The target is a JAB domain-containing protein from Moraxellaceae, possibly one domain of a longer chain. The binder is an antibody Fv, numbered sequentially along each chain.

Target sequence: MIDKELVFQAQDQSLVVISTEVANVLVSYRQLSDSSQESAGVLIGERRGVHMIIKMLSEPSHWDIRSRFMVDRVSKHHQKAVDNAFKKSNGEWHYLGEWHTHPEDVPKPSMTDYSSWHKNLTSDHPLILIIVGRTQFWVGKKINSRIEVLQIKA

Starting Fv: VH: EVQLLESGGGLVQPGGSLRLSCAASGIDFEDFFIMYWVRQAPGKGLEWIGSIQNFPEPDTYYADSAKGRFTISRDNSKNTLYLQMNSLRAEDTAVYYCARGGPETDFAFDLWGQGTLVTVSS VL: DIQMTQSPSSLSASVGDRVTITCQASESVDSNFFAWYQQKPGKAPKLLIYRASTLQSGVPSRFSGSGSGTDFTLTISSLQPEDFATYYCQQIDESREPWVTFGGGTKVEIK

Predicted structure:
């Protein structure tokens, strides 16, 4: 179990903060056996200047196609989660990006991941990309076509 | 616009070494893409030699024909890709191309250099 | 290894002809990472089609690609003088060694 927030840092000193609650949900989706399926969802939270704070996420439902590529286009509960969070936060919480799982211990994006992000994530605002491996997270910050890999802050 | 230019080809004896360069212009090597080396023996088809991925560290991958003899590296400050070729053999004689693949074309080789000739002969 | 077999290895055709080139993979390949290239003598290859059927920017609409799994086809609906070249199919699969395999090529010559 994770007992505190996780903080990742970009080269420009901006921070991406994953709340304790979100971090524990992400860890609960790790692909720990050969039969584990990929899970995916969206990240929701607030922008504080150049910093971003992930406050909640959407989770797969049994109606989801358990493929990251279908999350934003076919499942209405992910979009509804974004809409509800925006409304309840009086406009302070927004879509911040996406997460998905990989079966390896130390994850890295595949060609398919990069192509999907390029195709589907076209916002001018920075977006957070999280890949949940069996032992580590991979966290990236996408600005237009460029992705920076973030390092955990010691 | 984005351009790739190979250099460093020439005549070398069997067992020798040669270092090829691929200079990129109009491209930021910090953007997401994969660089490739491909060779073509005279009158023959295309053979993939290896790839170097951009993130998080430049991981390299090689064809069996290159493993243990060739090394791909990059210098992001110079926007340059390298192919170090050691223990060269006559069958390594070819035009060597560098190429790029980005996510917009699912990493198909959407940009190629003009090629540089390597001749391995006694 | 995935082997890519192109047919025919060469053909002769006239301007205006419909030309069909096939590429057969020894194992099923991901259509998203299947491409076709054109190469003229003394020049580097050029990307024609990616994702098996998507035309690269600037490629004339007379070129088309189709197929999935193991069988892929490049079609030139009405051959033009500038289309006499060698054509290569390609697959990419980062989970395999080798990552990238090209077909042996199909040379299209003037009749």

The site on the target includes helical residues Met111, Thr112, Tyr114, Ser115 and His118, loop residues Lys108 and Ser110, and strand residues Arg146, Ile147 and Val149. Every structure and every effect on binding described here comes from computation, not experiment. Each mutant is compared with the parent, meaning the best design so far.

## Mutant 1: CDR-H1 and CDR-L3

Is heavy-chain p.Asp28Glu + p.Asp31Glu + light-chain p.Glu94Pro predicted to compromise binding relative to the parent?

Result: Yes, severely.

In the parent, heavy-chain Asp28 forms a salt bridge with target Arg146, which Asp31 only grazes. Light-chain Glu94 lies against target Ser110 and Met111 and hydrogen-bonds to the Met111 backbone. The mutant cannot be placed reliably on the target. The heavy-chain mutations keep their charge, whereas proline removes a hydrogen-bonding side chain and constrains the loop, making it the likelier, though unproven, cause.

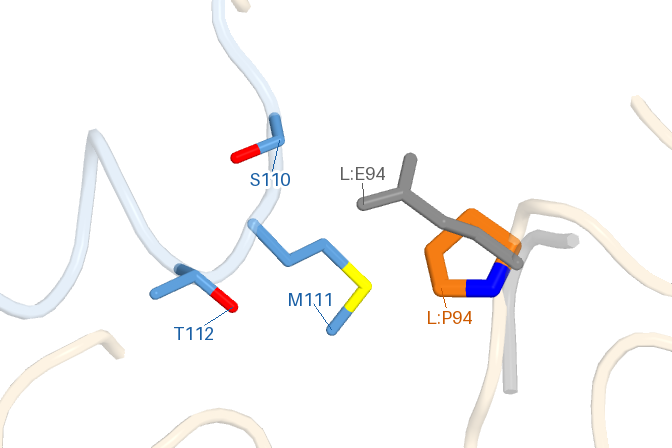
Light-chain p.Glu94Pro beside target Ser110, Met111 and Thr112, with the old side chain gray, the new one orange and target residues blue. Throughout, dashed lines are the polar contacts of just the one model drawn; some don't hold up in repeat predictions, and the text doesn't count them.

## Mutant 2: Two CDR-L3 positions

If light-chain p.Glu94Gln + p.Trp99Tyr were made, would you expect a stronger or weaker binder?

Result: Weaker, by prediction.

Gln94 still touches target Met111 but lacks the glutamate's backbone hydrogen bond and its contact with Ser110. The smaller Tyr99 loses the tryptophan's hold on Met111. Heavy-chain Phe55 gains a contact with target Tyr114, evidently too little to compensate. Either light-chain loss could account for the decline.

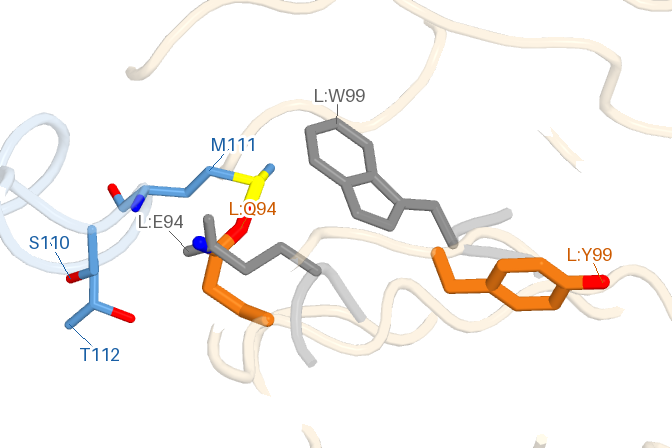
Light-chain p.Glu94Gln + p.Trp99Tyr near target Ser110, Met111 and Thr112.

## Mutant 3: Aromatic side chains

Is the heavy-chain p.Tyr36Trp + p.Phe55His + light-chain p.Glu94Tyr mutant modelled as a stronger binder?

Result: No, it is modelled as a much weaker one.

The parent's heavy-chain Tyr36 just brushes target Met111, and Phe55 rests on Val149. No dependable pose emerges for the mutant. Tryptophan may crowd the interface, histidine is a more polar partner for valine, and tyrosine removes the carboxylate of light-chain Glu94. These effects cannot be separated.

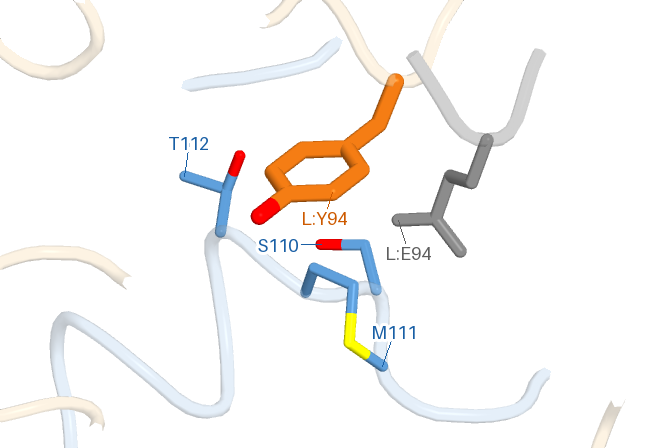
Light-chain p.Glu94Tyr near target Ser110, Met111 and Thr112.

## Mutant 4: Charged side chains

Would you classify predicted binding after heavy-chain p.Asp59Glu + light-chain p.Glu94Arg as increased, decreased or unchanged?

Result: Sharply decreased.

Heavy-chain Asp59 pairs with target Lys108 in the parent. Glutamate lengthens that side chain, while arginine reverses the charge at light-chain 94, and the mutant's placement becomes uncertain. Proline, glutamine, tyrosine and arginine at 94 have now all appeared in poorer designs. This suggests that the carboxylate matters, although each replacement comes with other mutations.

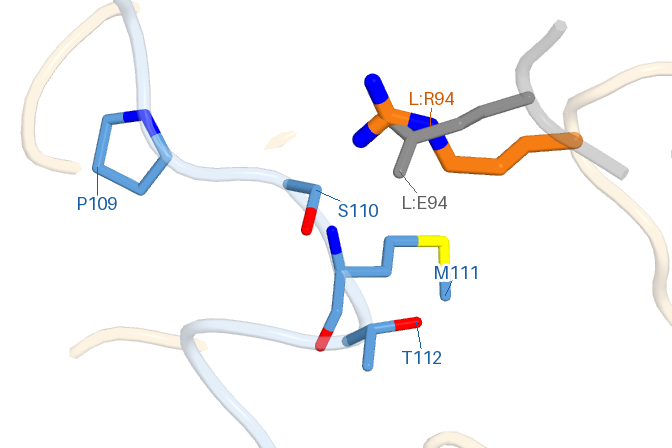
Light-chain p.Glu94Arg near target Pro109, Ser110, Met111 and Thr112.

## Mutant 5: Light-chain position 92

Should light-chain p.Ile92Ser be considered a predicted downgrade from the parent?

Result: Yes, a large one.

Ile92, in CDR-L3, is among the hydrophobic side chains surrounding target Met111. With this mutation alone, the model no longer settles on a pose. A small, polar serine presumably leaves a gap in the pocket that holds the methionine.

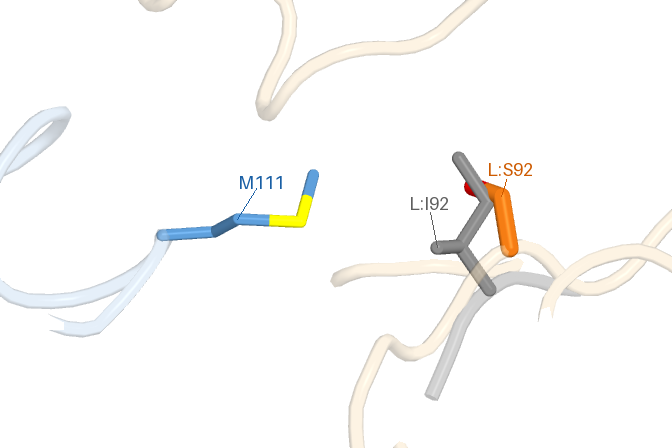
Light-chain p.Ile92Ser beside target Met111.

## Mutant 6: Heavy-chain position 32

Is heavy-chain p.Phe32Val likely to gain or lose predicted affinity?

Result: Neither; modelled affinity roughly holds.

Phe32, in CDR-H1, lies against target Tyr114, while the shorter valine makes no lasting contact. However, heavy-chain Phe33 takes up a contact with Tyr114, and heavy-chain Glu104 gains a hydrogen bond to target His118. These gains may offset the loss. The starting design remains the parent.

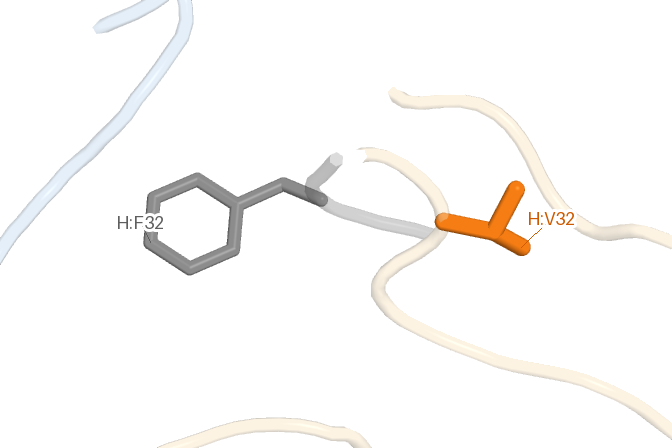
Heavy-chain p.Phe32Val, with the old binder laid onto the new pose and no target residue close enough to draw.

## Mutant 7: CDR-H2 and CDR-H3

Does heavy-chain p.Pro56Tyr + p.Phe107Gly compromise modelled binding?

Result: Yes, greatly.

In the parent, Pro56 meets target Val149, and Phe107 contacts both Met111 and Tyr114. The mutant has no trustworthy docked structure. Glycine removes the ring that spans these target residues, and tyrosine replaces a compact, rigid residue with a bulky one. Either could disrupt the fit.

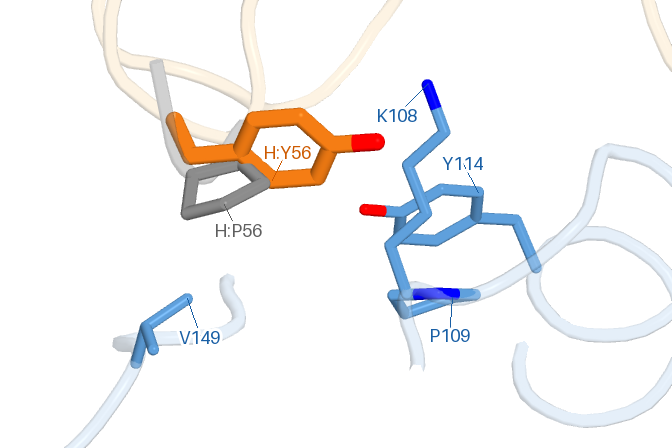
Heavy-chain p.Pro56Tyr laid onto the earlier design's pose, with target Lys108, Pro109, Tyr114 and Val149.

## Mutant 8: Two heavy-chain aspartates

With heavy-chain p.Asp28Phe + p.Asp59Phe, would you call the predicted binder stronger or weaker?

Result: Weaker.

The parent's Asp28 and Asp59 form salt bridges with target Arg146 and Lys108, respectively. Phenylalanine can form neither, and the mutant's pose is unresolved. Losing charge complementarity is a plausible explanation, but we cannot tell which bridge matters more.

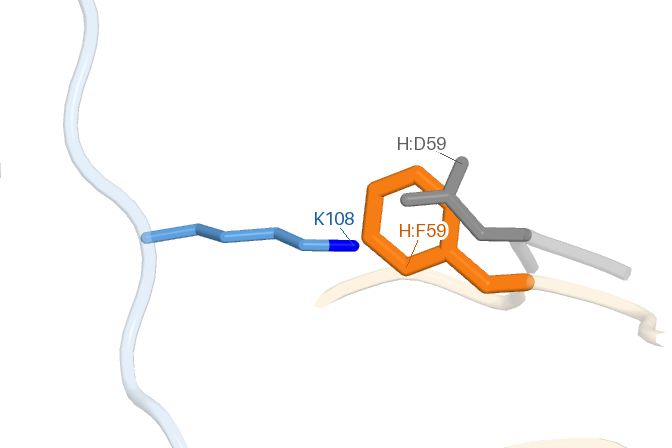
Heavy-chain p.Asp59Phe beside target Lys108.

## Mutant 9: Three heavy-chain loops

Is heavy-chain p.Tyr36Pro + p.Phe55Gly + p.Phe107Glu expected to be a stronger binder?

Result: No, it is expected to be far weaker.

The rings removed here sit beside target Met111, Val149 and Tyr114 in the parent, and no convincing complex is found without them. Glutamate at 107 would put a charge against a largely nonpolar surface, glycine gives up the packing at 55, and proline may distort the backbone at 36. Both replacements of Phe107 fit a need for hydrophobic bulk, though neither is tested alone.

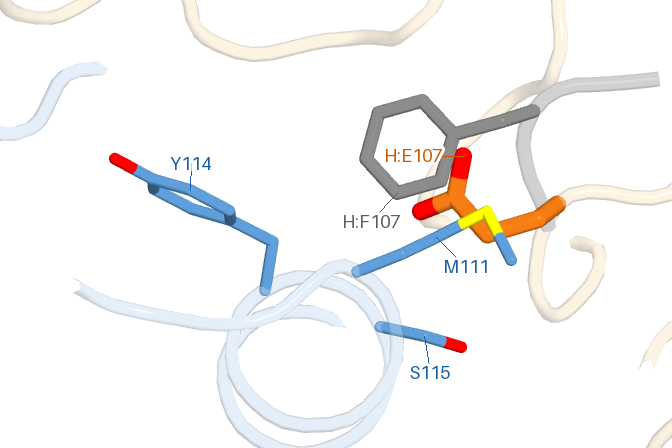
Heavy-chain p.Phe107Glu near target Met111, Tyr114 and Ser115.

## Mutant 10: CDR-H1 and CDR-H3

Is computed binding increased, decreased or unchanged by heavy-chain p.Asp31Val + p.Phe32Met + p.Pro103Ile?

Result: Increased.

Val31, like the aspartate before it, hardly reaches target Arg146. The flexible Met32 keeps the contact with Tyr114 and extends to Ile147. Ile103 touches target His118, as proline does, and adds Tyr114, while heavy-chain Glu104 gains a hydrogen bond to His118. Fuller packing around Tyr114 may explain the gain, but no single mutation can be credited. This mutant becomes the parent.

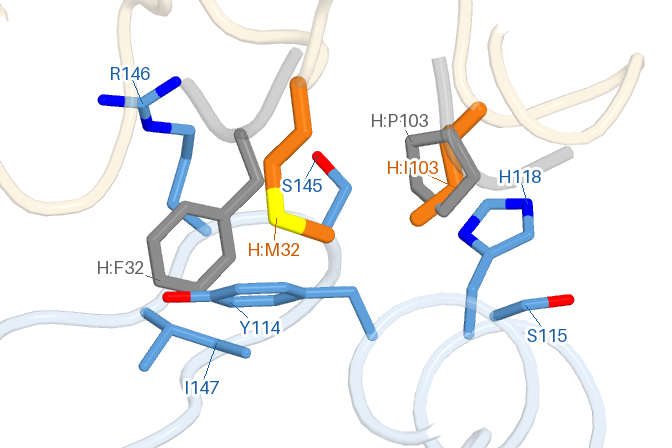
Heavy-chain p.Pro103Ile + p.Phe32Met with target Tyr114, Ser115, His118, Ser145, Arg146 and Ile147.

## Mutant 11: Heavy-chain position 34

Do the predictions mark heavy-chain p.Ile34Phe as a downgrade from the parent?

Result: No, as an upgrade.

In the current parent, CDR-H1 Ile34 makes only marginal contact with target Met111. The larger phenylalanine packs against it, and aromatic rings generally suit methionine's polarizable side chain. The gain probably comes from filling this space, and it occurs even though heavy-chain Met32 loses its contact with target Ile147. Phe34 is carried forward.

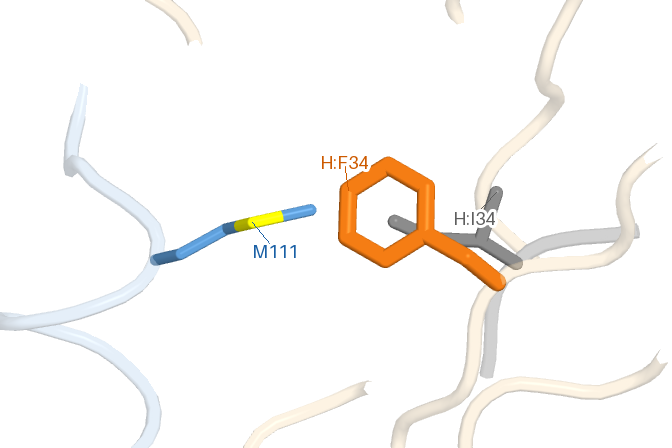
Heavy-chain p.Ile34Phe beside target Met111.

## Mutant 12: CDR-H3 and CDR-L3

Would you expect heavy-chain p.Gly102Ser + light-chain p.Pro98Asn to gain or lose affinity?

Result: It is predicted to gain affinity.

Neither glycine nor serine at heavy-chain 102 contacts the target consistently. Light-chain Asn98 reaches target Met111, which the proline does not. Light-chain Glu94 gives up its packing against Ser110 and Met111 but gains hydrogen bonds to the side chain and backbone of Thr112, while light-chain Trp99 loses contact with Met111. Removing proline may let CDR-L3 settle into better hydrogen bonding, though Ser102 could contribute indirectly. Both mutations join the parent.

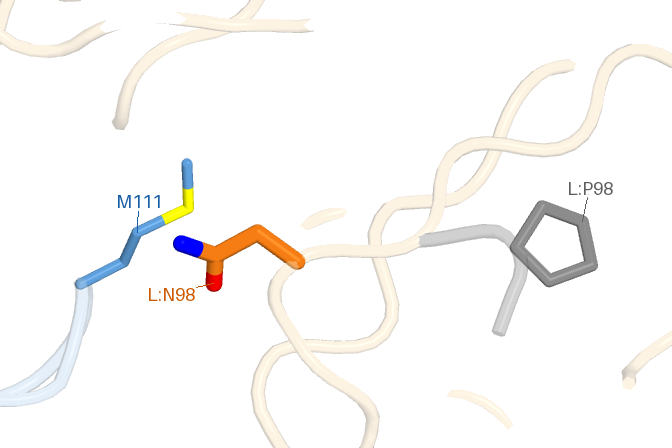
Light-chain p.Pro98Asn beside target Met111, with the old binder laid onto the new pose.

## Mutant 13: Heavy-chain position 106

Is heavy-chain p.Asp106Trp computed to compromise binding?

Result: Yes, it is.

Asp106, in CDR-H3, hydrogen-bonds to target Ser115, whereas tryptophan merely leans on it. Heavy-chain Glu104 gains packing against target His118, but heavy-chain Phe55 and Pro56 lose their contacts with Arg146 and Tyr114, respectively. The bulky ring seems to cost a polar anchor and shift the wider interface. The parent keeps Asp106.

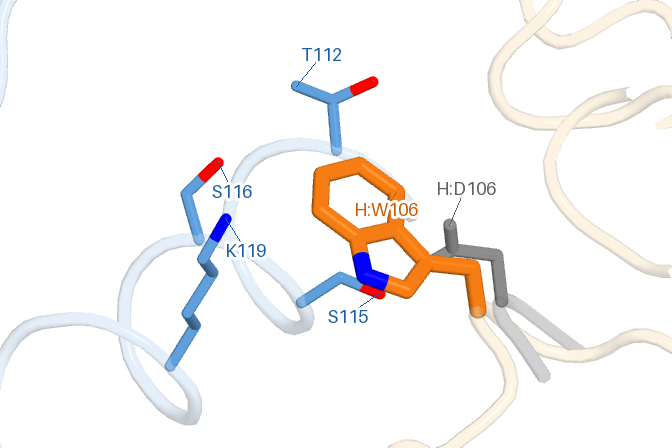
Heavy-chain p.Asp106Trp near target Thr112, Ser115, Ser116 and Lys119.

## Mutant 14: CDR-H2 and CDR-L3

If heavy-chain p.Gln53Asn + p.Phe55Glu + light-chain p.Asn98Gln were made, would the modelled binder be stronger or weaker?

Result: Much weaker.

Shortening heavy-chain Gln53 removes its hydrogen bond to target Tyr114. Glu55 bonds to Tyr114 instead, but the phenylalanine's packing on Arg146 disappears, as does the contact between heavy-chain Pro56 and Tyr114. Light-chain Gln98 still touches target Met111. Added packing of heavy-chain Asp59 on Lys108 and light-chain Glu94 on Met111 does not rescue the design. The CDR-H2 losses look the likeliest cause, though none is isolated.

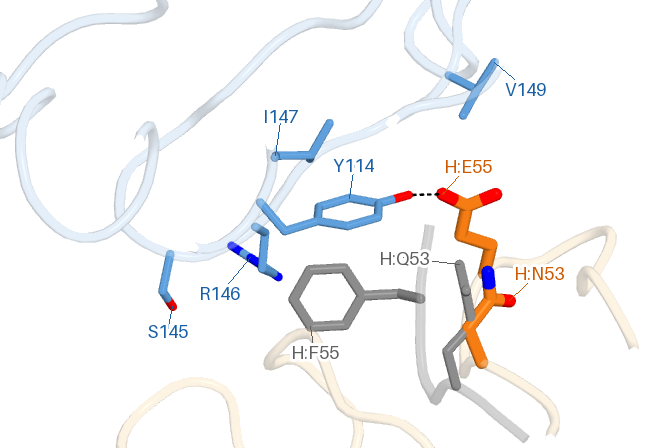
Heavy-chain p.Phe55Glu + p.Gln53Asn with target Tyr114, Ser145, Arg146, Ile147 and Val149.

## The resulting design

The best design is mutant 12, which carries heavy-chain p.Asp31Val + p.Phe32Met + p.Ile34Phe + p.Gly102Ser + p.Pro103Ile + light-chain p.Pro98Asn. It is predicted to bind far better than the start, and its interface is modelled with confidence.

Final Fv: VH: EVQLLESGGGLVQPGGSLRLSCAASGIDFEVMFFMYWVRQAPGKGLEWIGSIQNFPEPDTYYADSAKGRFTISRDNSKNTLYLQMNSLRAEDTAVYYCARGSIETDFAFDLWGQGTLVTVSS VL: DIQMTQSPSSLSASVGDRVTITCQASESVDSNFFAWYQQKPGKAPKLLIYRASTLQSGVPSRFSGSGSGTDFTLTISSLQPEDFATYYCQQIDESRENWVTFGGGTKVEIK

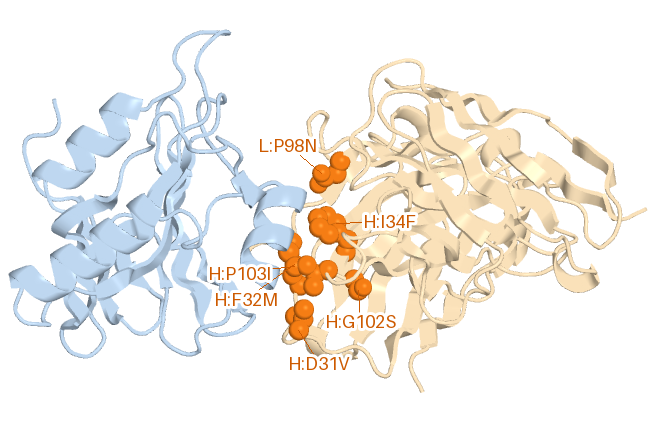
The whole final complex, with the target pale blue, the binder pale orange and side chains that differ from the start as orange spheres.

## What this target wants

The predictions favor close, mostly hydrophobic packing around target Met111 and Tyr114. Heavy-chain Phe34 and Phe107 and light-chain Phe33, Ile92 and Asn98 surround Met111, with single mutations supporting an aromatic ring at heavy-chain 34 and a nonpolar side chain at light-chain 92. Heavy-chain Met32, Pro56, Ile103 and Phe107 cover Tyr114, although position 32 tolerates a smaller residue in the starting design. Heavy-chain Phe55 and Pro56 extend the packing to target Arg146, Ile147 and Val149.

Around this core, the models favor well-placed polar partners. Light-chain Glu94 hydrogen-bonds to target Ser110, Thr112 and the Met111 backbone. On the heavy chain, Asp106 pairs with target Ser115, Asp59 with Lys108, Glu104 with His118 and Gln53 with Tyr114. Only Asp106 among these is tested alone.

The predictions argue against a small polar residue at light-chain 92 and a bulky ring at heavy-chain 106. Less conclusively, because the evidence comes from combined mutations, they also argue against replacing light-chain Glu94, heavy-chain Asp59 or the rings of heavy-chain Phe55 and Phe107.